Q: The target is a DUF3906 domain-containing protein from Bacillota.

Target sequence: MQWQEVRSIYPDQYVLLEILDSHTEDNIQFVDEVALVRAIQDPDEATKELLKCKNNNIVYHTGQEKISIELRKKPLYRSR

Starting nanobody, numbered sequentially along its chain: QVQLVESVGGLVQPGDSLRLSCAASGPPFLYNNMAWFRQVPGKEREFVSHILYGGATLYADSVEGRFTISRDSAKRTVYLQMNTLAPEDTAAYYCAASSNGGYFGRLEEDFYSWGQGTLVTVSS

Predicted structure:
Amino acid sequence: MQWQEVRSIYPDQYVLLEILDSHTEDNIQFVDEVALVRAIQDPDEATKELLKCKNNNIVYHTGQEKISIELRKKPLYRSR
Amino acid sequence: QVQLVESVGGLVQPGDSLRLSCAASGPPFLYNNMAWFRQVPGKEREFVSHILYGGATLYADSVEGRFTISRDSAKRTVYLQMNTLAPEDTAAYYCAASSNGGYFGRLEEDFYSWGQGTLVTVSS
């Protein structure tokens, strides 16, 4: 599905998604296609689902026009 | 690029309250999610709290029930209300932001932008 389709069906709420296709530009991952796993109406449940996320799963809010994910820099920051 | 500016911290006594603020500037999508971390000298930065786009919150176990994170979107500012402060809460407090709460939303690596930090001292 396209992100805009998800936003149309489930406006103004959290959703659990699987990223199916994306592209990277200037260290930002832009998500092009998703699978809707489920909608999440309770904000507390959205936080708990975010903690469980692995692989290509993300929790996102449909109030946001685009899914933009900052990519991590080199781990030099952590070795301090 | 986003810039984060924390309020001045302070020296307080056990049981006191203190409110920190962090004002964000730059493209809004870069601070959709905001968080507070803290660091005791000689230790790693530890997660305190986050607030996601849409208002969902999470707290570290050590502060849940005492601290409250909130946001004023019109002022582009996140707050940390710290109640019932104890000497264990003495740390440098850092504001952090990301476009997505990362994969986990509570790890240092989930946040791209950081404030300079502000010192909170609770006397023993």

A: All structures and effects of swaps here are inferred from computed models, not measured.

Q: How does Y53G+S98F+E109R alter the nanobody's interaction with the target?

A: The predicted interaction is diminished, and the variant cannot be placed reliably. In the starting design, our baseline, Tyr53 in the CDR2 loop lies against target His61, Gly63 and Gln64. Glycine has no ring to offer them, a plausible cost, though CDR3's Ser98 and Glu109 change too.

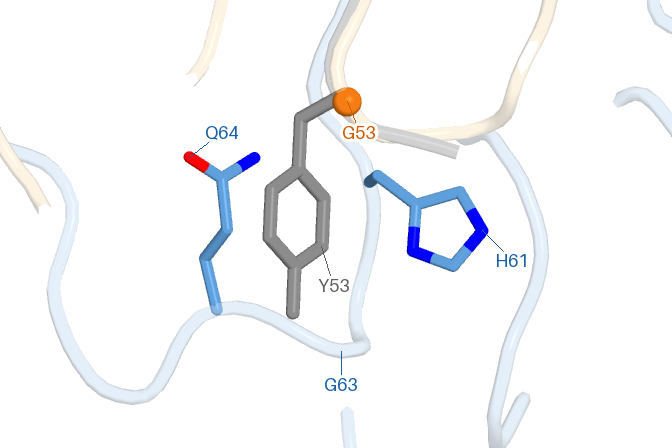
Y53G laid onto the baseline pose near target His61, Gly63 and Gln64, with the old side chain gray, the new orange and target residues blue. Throughout, dashed lines are the polar contacts of just the one model drawn; the text follows the consensus of the predictions, so the two can differ.

Q: How does L58I+Y103G+E109R alter recognition?

A: Predicted recognition is about unchanged. Ile58 meets target Thr47 and Leu51 as leucine does, and the binder's Tyr103 has only faint contacts to lose. Arg109 drops a backbone hydrogen bond to target Arg72, while binder Tyr112 gains one to target Glu70's backbone. The baseline stays.

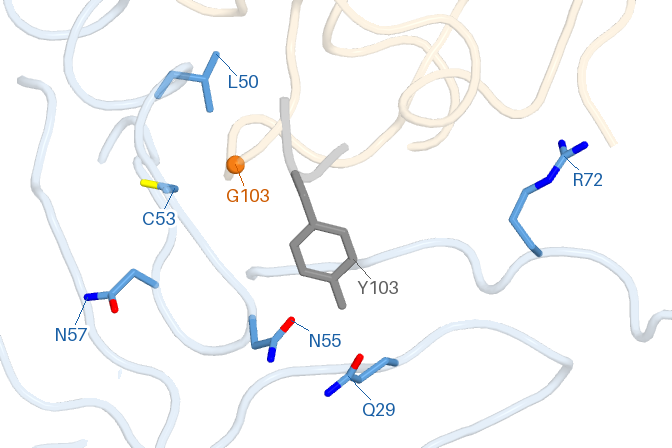
Y103G, with target Leu50, Cys53, Asn55 and Asn57.

Q: Is Y53N alone predicted to strengthen or weaken binding?

A: Predicted to weaken it, leaving no dependable pose. Asparagine can hydrogen-bond, but probably cannot replace the broad aromatic face that tyrosine lays against target His61, Gly63 and Gln64.

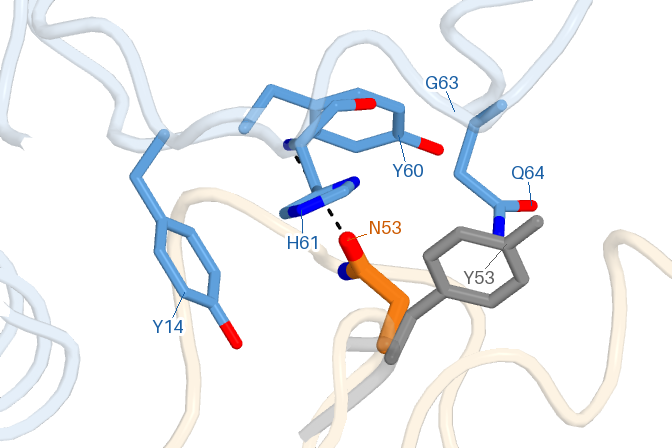
Y53N, with target Tyr14, His61, Gly63 and Gln64.

Q: What does Y31D+G102M+L107D do to the interaction?

A: It is enhanced in the model, making this the baseline. Positions 31 and 107 have no lasting target contact before or after, and Met102 only grazes target Leu50 and Ile58. Nearby, binder Asn100 gains a hydrogen bond to target Tyr60, and binder Tyr103 reaches target Ile19 and Gln29, while CDR1's Phe29 and Asn32 lose contacts. CDR3 may be settling differently, but no single swap can be credited.

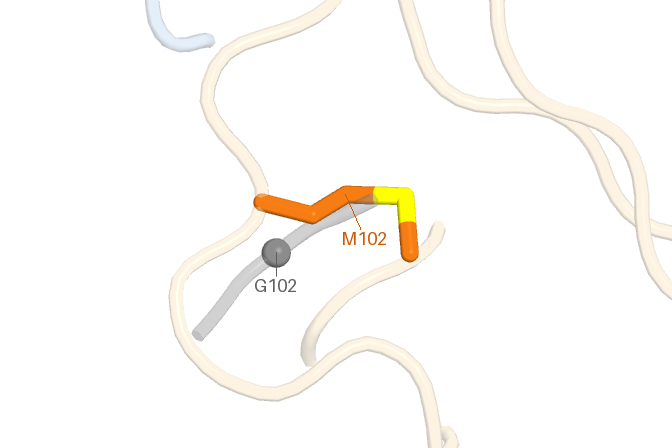
G102M, with no target residue close enough to draw.

Q: How does Y103R+G105E+R106T affect recognition?

A: Predicted recognition improves greatly, and this becomes the baseline. The pose shifts. Arg103 trades tyrosine's contacts for a hydrogen bond to target Glu70's backbone. Glu105 forms a salt bridge with target Arg72, perhaps offsetting Arg103's like charge nearby, and Thr106 gives up target Leu51. Binder Met102 now meets target Tyr60, and binder Phe104 meets target Thr47 and Leu50, though CDR2 loses some packing.

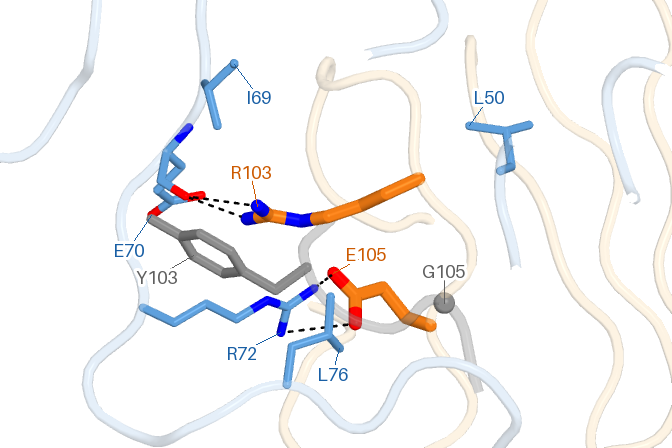
Y103R and G105E near target Glu70 and Arg72, with the old binder laid onto the new pose.

Q: Would Y53N+F104A+E109W strengthen or weaken binding?

A: It is predicted to weaken it sharply, with no reliable placement. Binder Glu109 only brushes target Lys74, so the likelier cause is removing the rings of Tyr53 and Phe104, which both rest on the target.

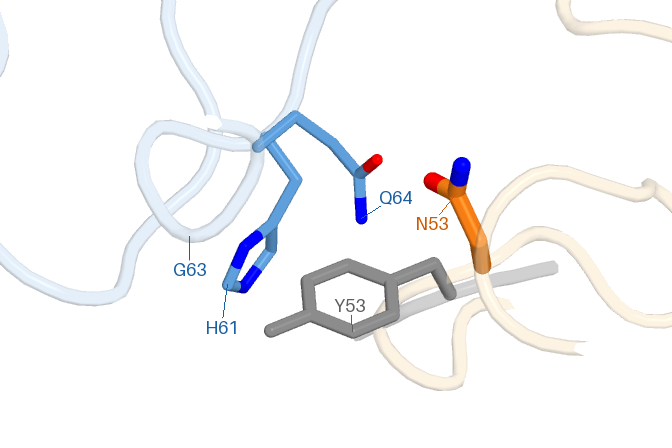
Y53N, with target His61, Gly63 and Gln64.

Q: How does T57A alter the interaction?

A: The modelled interaction is enhanced, so Ala57 joins the baseline. Both residues hydrogen-bond to target Thr47 through their backbone, so the contacts don't explain the gain.

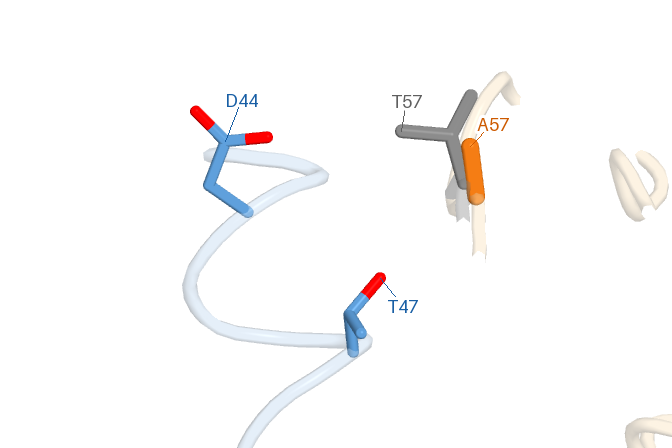
T57A, with target Asp44 and Thr47.

Q: What happens to recognition with N32G+G55M+A56Q?

A: It is predicted to worsen greatly, and the pose becomes uncertain. Binder Asn32 only skims target Gln64, but Gly55 and Ala56 both make backbone hydrogen bonds to target Tyr14. Longer side chains may crowd that close approach.

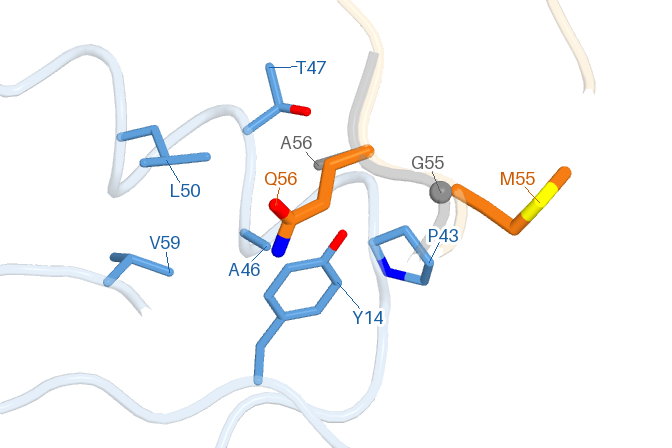
A56Q and G55M laid onto the baseline pose, near target Tyr14, Pro43 and Thr47.

Q: Does A57I strengthen or weaken predicted binding?

A: Neither; it stays about the same, and Ala57 remains. The backbone bond to target Thr47 persists, though binder Met102 loses touch with target Tyr14. Since isoleucine is tolerated, alanine's edge over threonine is probably not just size.

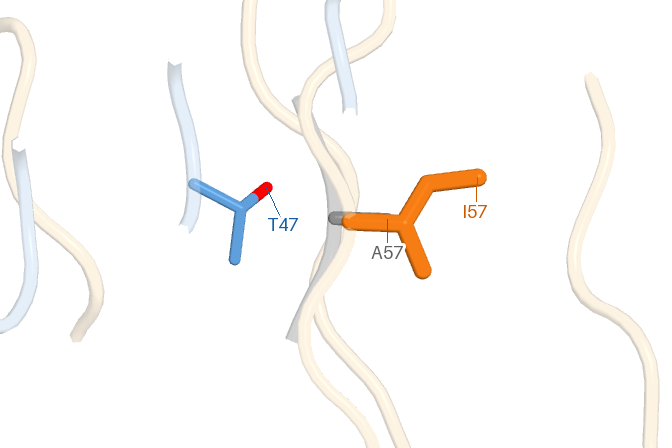
A57I, with target Thr47.

Q: How does R103N change the interaction?

A: The predicted interaction is diminished. Asparagine loses the hydrogen bond to target Glu70's backbone and only grazes target Ile69. It is probably too short to span the gap.

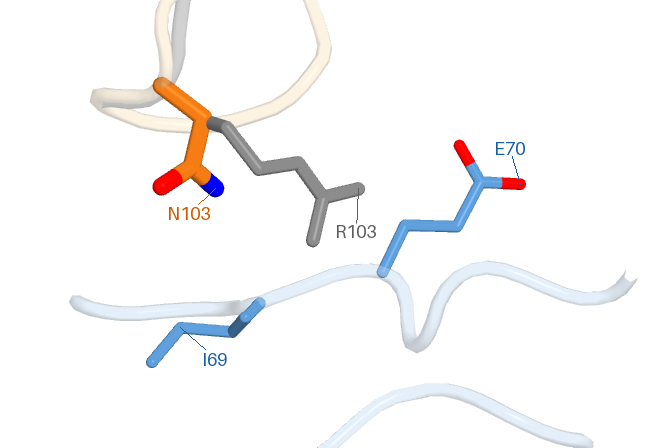
R103N, with target Ile69 and Glu70.

Q: How does E109Q alter recognition?

A: Predicted recognition is essentially unchanged. In this pose neither residue holds on to the target, so the charge seems to matter little. The baseline keeps Glu109.

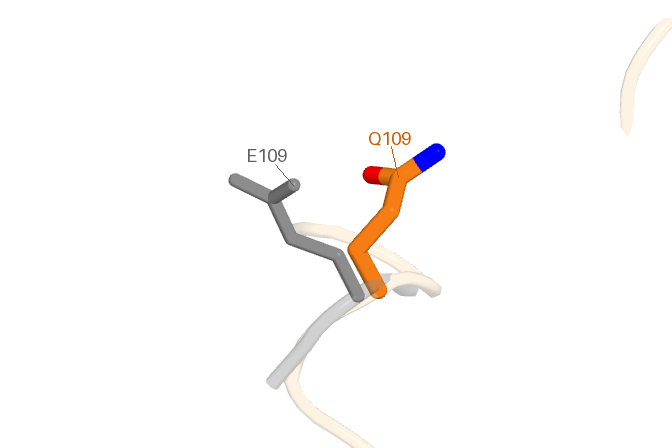
E109Q, with no target residue within drawing range.

Q: Is D107E expected to strengthen or weaken binding?

A: Neither; predicted binding stays about level, and Asp107 remains. The swap lengthens an acidic side chain that engages no target residue in either form.

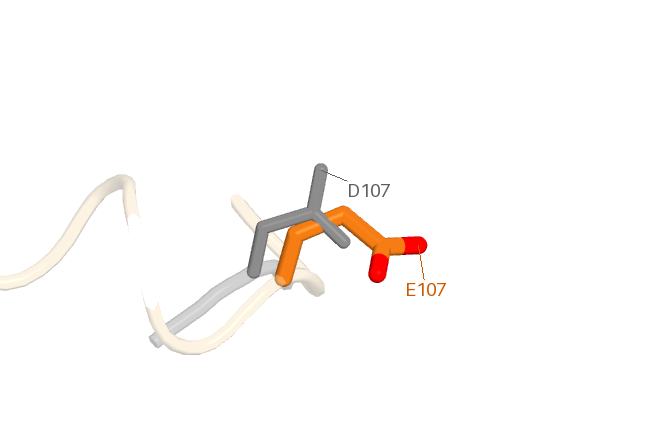
D107E, with no target residue near enough to show.

Q: What does G55I do to the interaction?

A: It is greatly diminished in the model, although the backbone bond to target Tyr14 survives and isoleucine adds contact with target Pro43. The contacts alone don't explain this. The loop may need a backbone shape that glycine adopts easily and a branched residue resists.

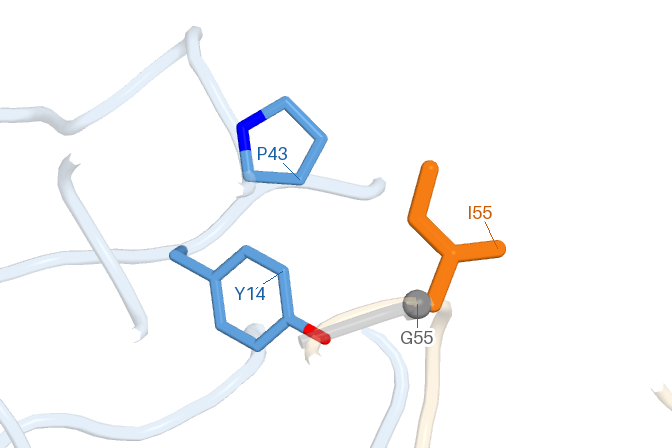
G55I, with target Tyr14 and Pro43.

Q: How does A56R+A57W+E109Y affect recognition?

A: Predicted recognition worsens greatly. Arg56 adds contacts with target Pro43, Thr47 and Leu50, and Tyr109's backbone bonds to target Arg72. But the pose shifts: Trp57 loses the bond to target Thr47, binder Met102 leaves target His61, and binder Arg103 releases target Glu70. Added bulk may win new contacts at the expense of more useful ones.

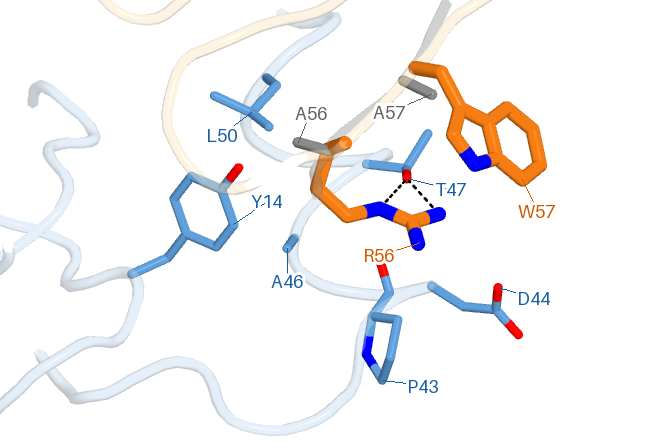
A56R and A57W, with target Tyr14, Pro43, Thr47 and Leu50.

Q: Would D110E strengthen or weaken binding?

A: Neither; the prediction hardly moves, and Asp110 stays. This CDR3 position makes no lasting contact with the target, even with glutamate's extra reach.

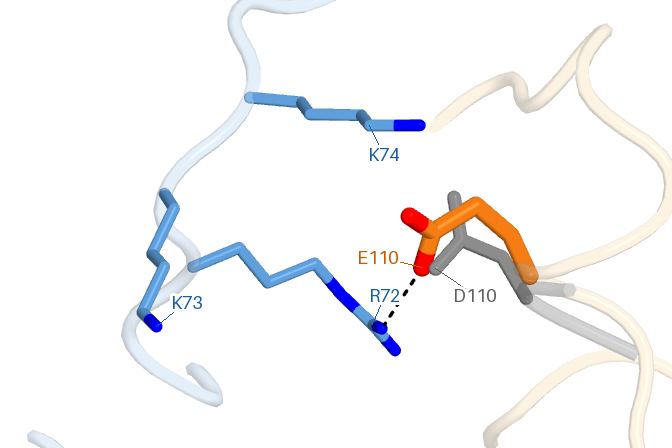
D110E, with target Arg72, Lys73 and Lys74.

Q: How does A56G+A57T+R103S alter the interaction?

A: The predicted interaction is much diminished, with no trustworthy pose. Gly56 removes the methyl group resting on target Tyr14, Thr57 undoes an earlier gain, and serine probably cannot reach target Glu70. Their separate shares are unknown.

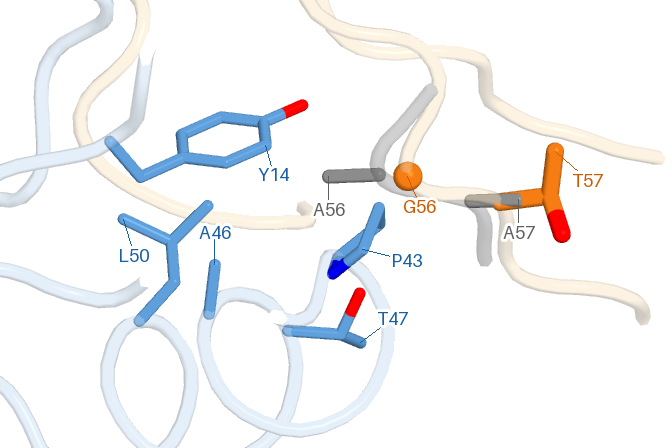
A56G and A57T, with target Tyr14, Pro43 and Thr47.

Q: What does G54W+A57Q+F104Y do to recognition?

A: It worsens greatly in the prediction, and no pose is convincing. Binder Gly54 sits close to target Tyr14, Pro43 and His61, where tryptophan may not fit. Gln57 and Tyr104 also bring polar groups to positions that contact target Thr47, so the cause is unresolved.

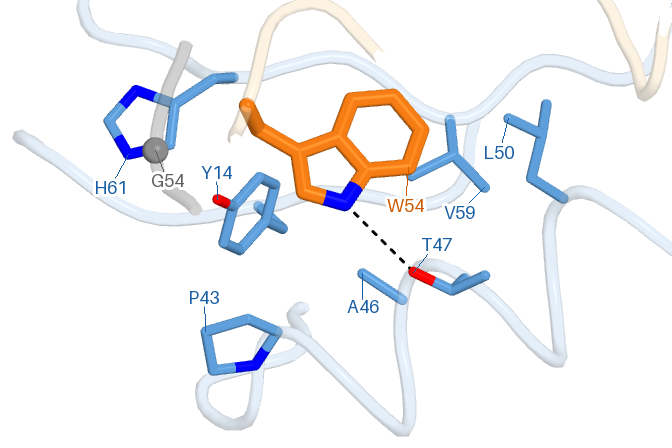
G54W, with target Tyr14, Pro43 and His61.

Q: Is R103V predicted to strengthen or weaken binding?

A: Predicted to weaken it. Valine's short, nonpolar side chain cannot hydrogen-bond to target Glu70's backbone and finds no other stable contact. As with asparagine, lost reach is a likely reason.

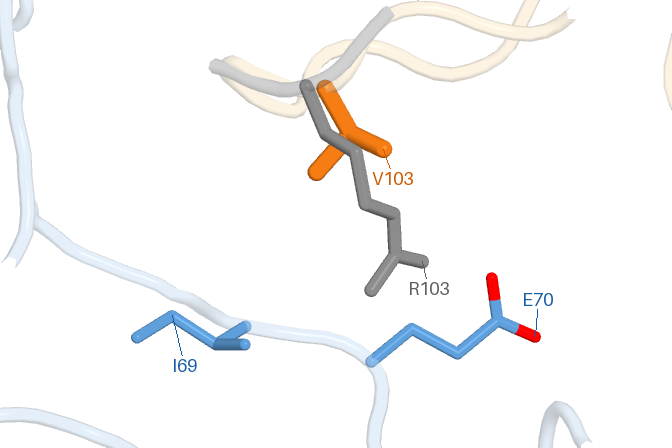
R103V, with target Ile69 and Glu70.

Q: Which design comes out best overall?

A: The one carrying Y31D+T57A+G102M+Y103R+G105E+R106T+L107D. Its predicted binding is far better than the starting design's, and its interface is modelled with confidence.

Final sequence: QVQLVESVGGLVQPGDSLRLSCAASGPPFLDNNMAWFRQVPGKEREFVSHILYGGAALYADSVEGRFTISRDSAKRTVYLQMNTLAPEDTAAYYCAASSNGMRFETDEEDFYSWGQGTLVTVSS

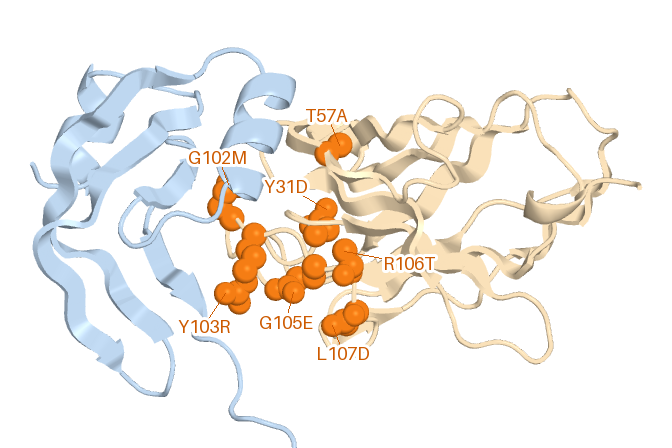
The final complex, with the target pale blue, the binder pale orange and side chains that differ from the start as orange spheres.

Q: What does this target want from a binder?

A: The predictions favor a compact CDR2. The binder's Tyr53 supplies an aromatic ring against target His61, Gly63 and Gln64. The backbones of Tyr53, Gly55 and Ala56 bond to target Tyr14, and that of position 57, best as alanine or isoleucine, to target Thr47. Binder Leu58 adds nonpolar contact with target Leu51.

In CDR3, they favor hydrophobic side chains flanking a long hydrogen-bond donor. Met102 lies against target Tyr14, Leu50, Tyr60 and His61, Phe104 against target Thr47 and Leu50, and Arg103 reaches target Glu70's backbone. Binder Asn100's backbone bonds to target Gln64. Glu105 arrives with the large gain, but its salt bridge is not among the final model's contacts.

Conservative swaps at binder positions 107, 109 and 110 make little predicted difference. The things to avoid are losing the ring at 53, shortening Arg103 and replacing Gly55 with something bulky. Bulk at 54 or 56 also looks risky, though that evidence comes only from combined swaps.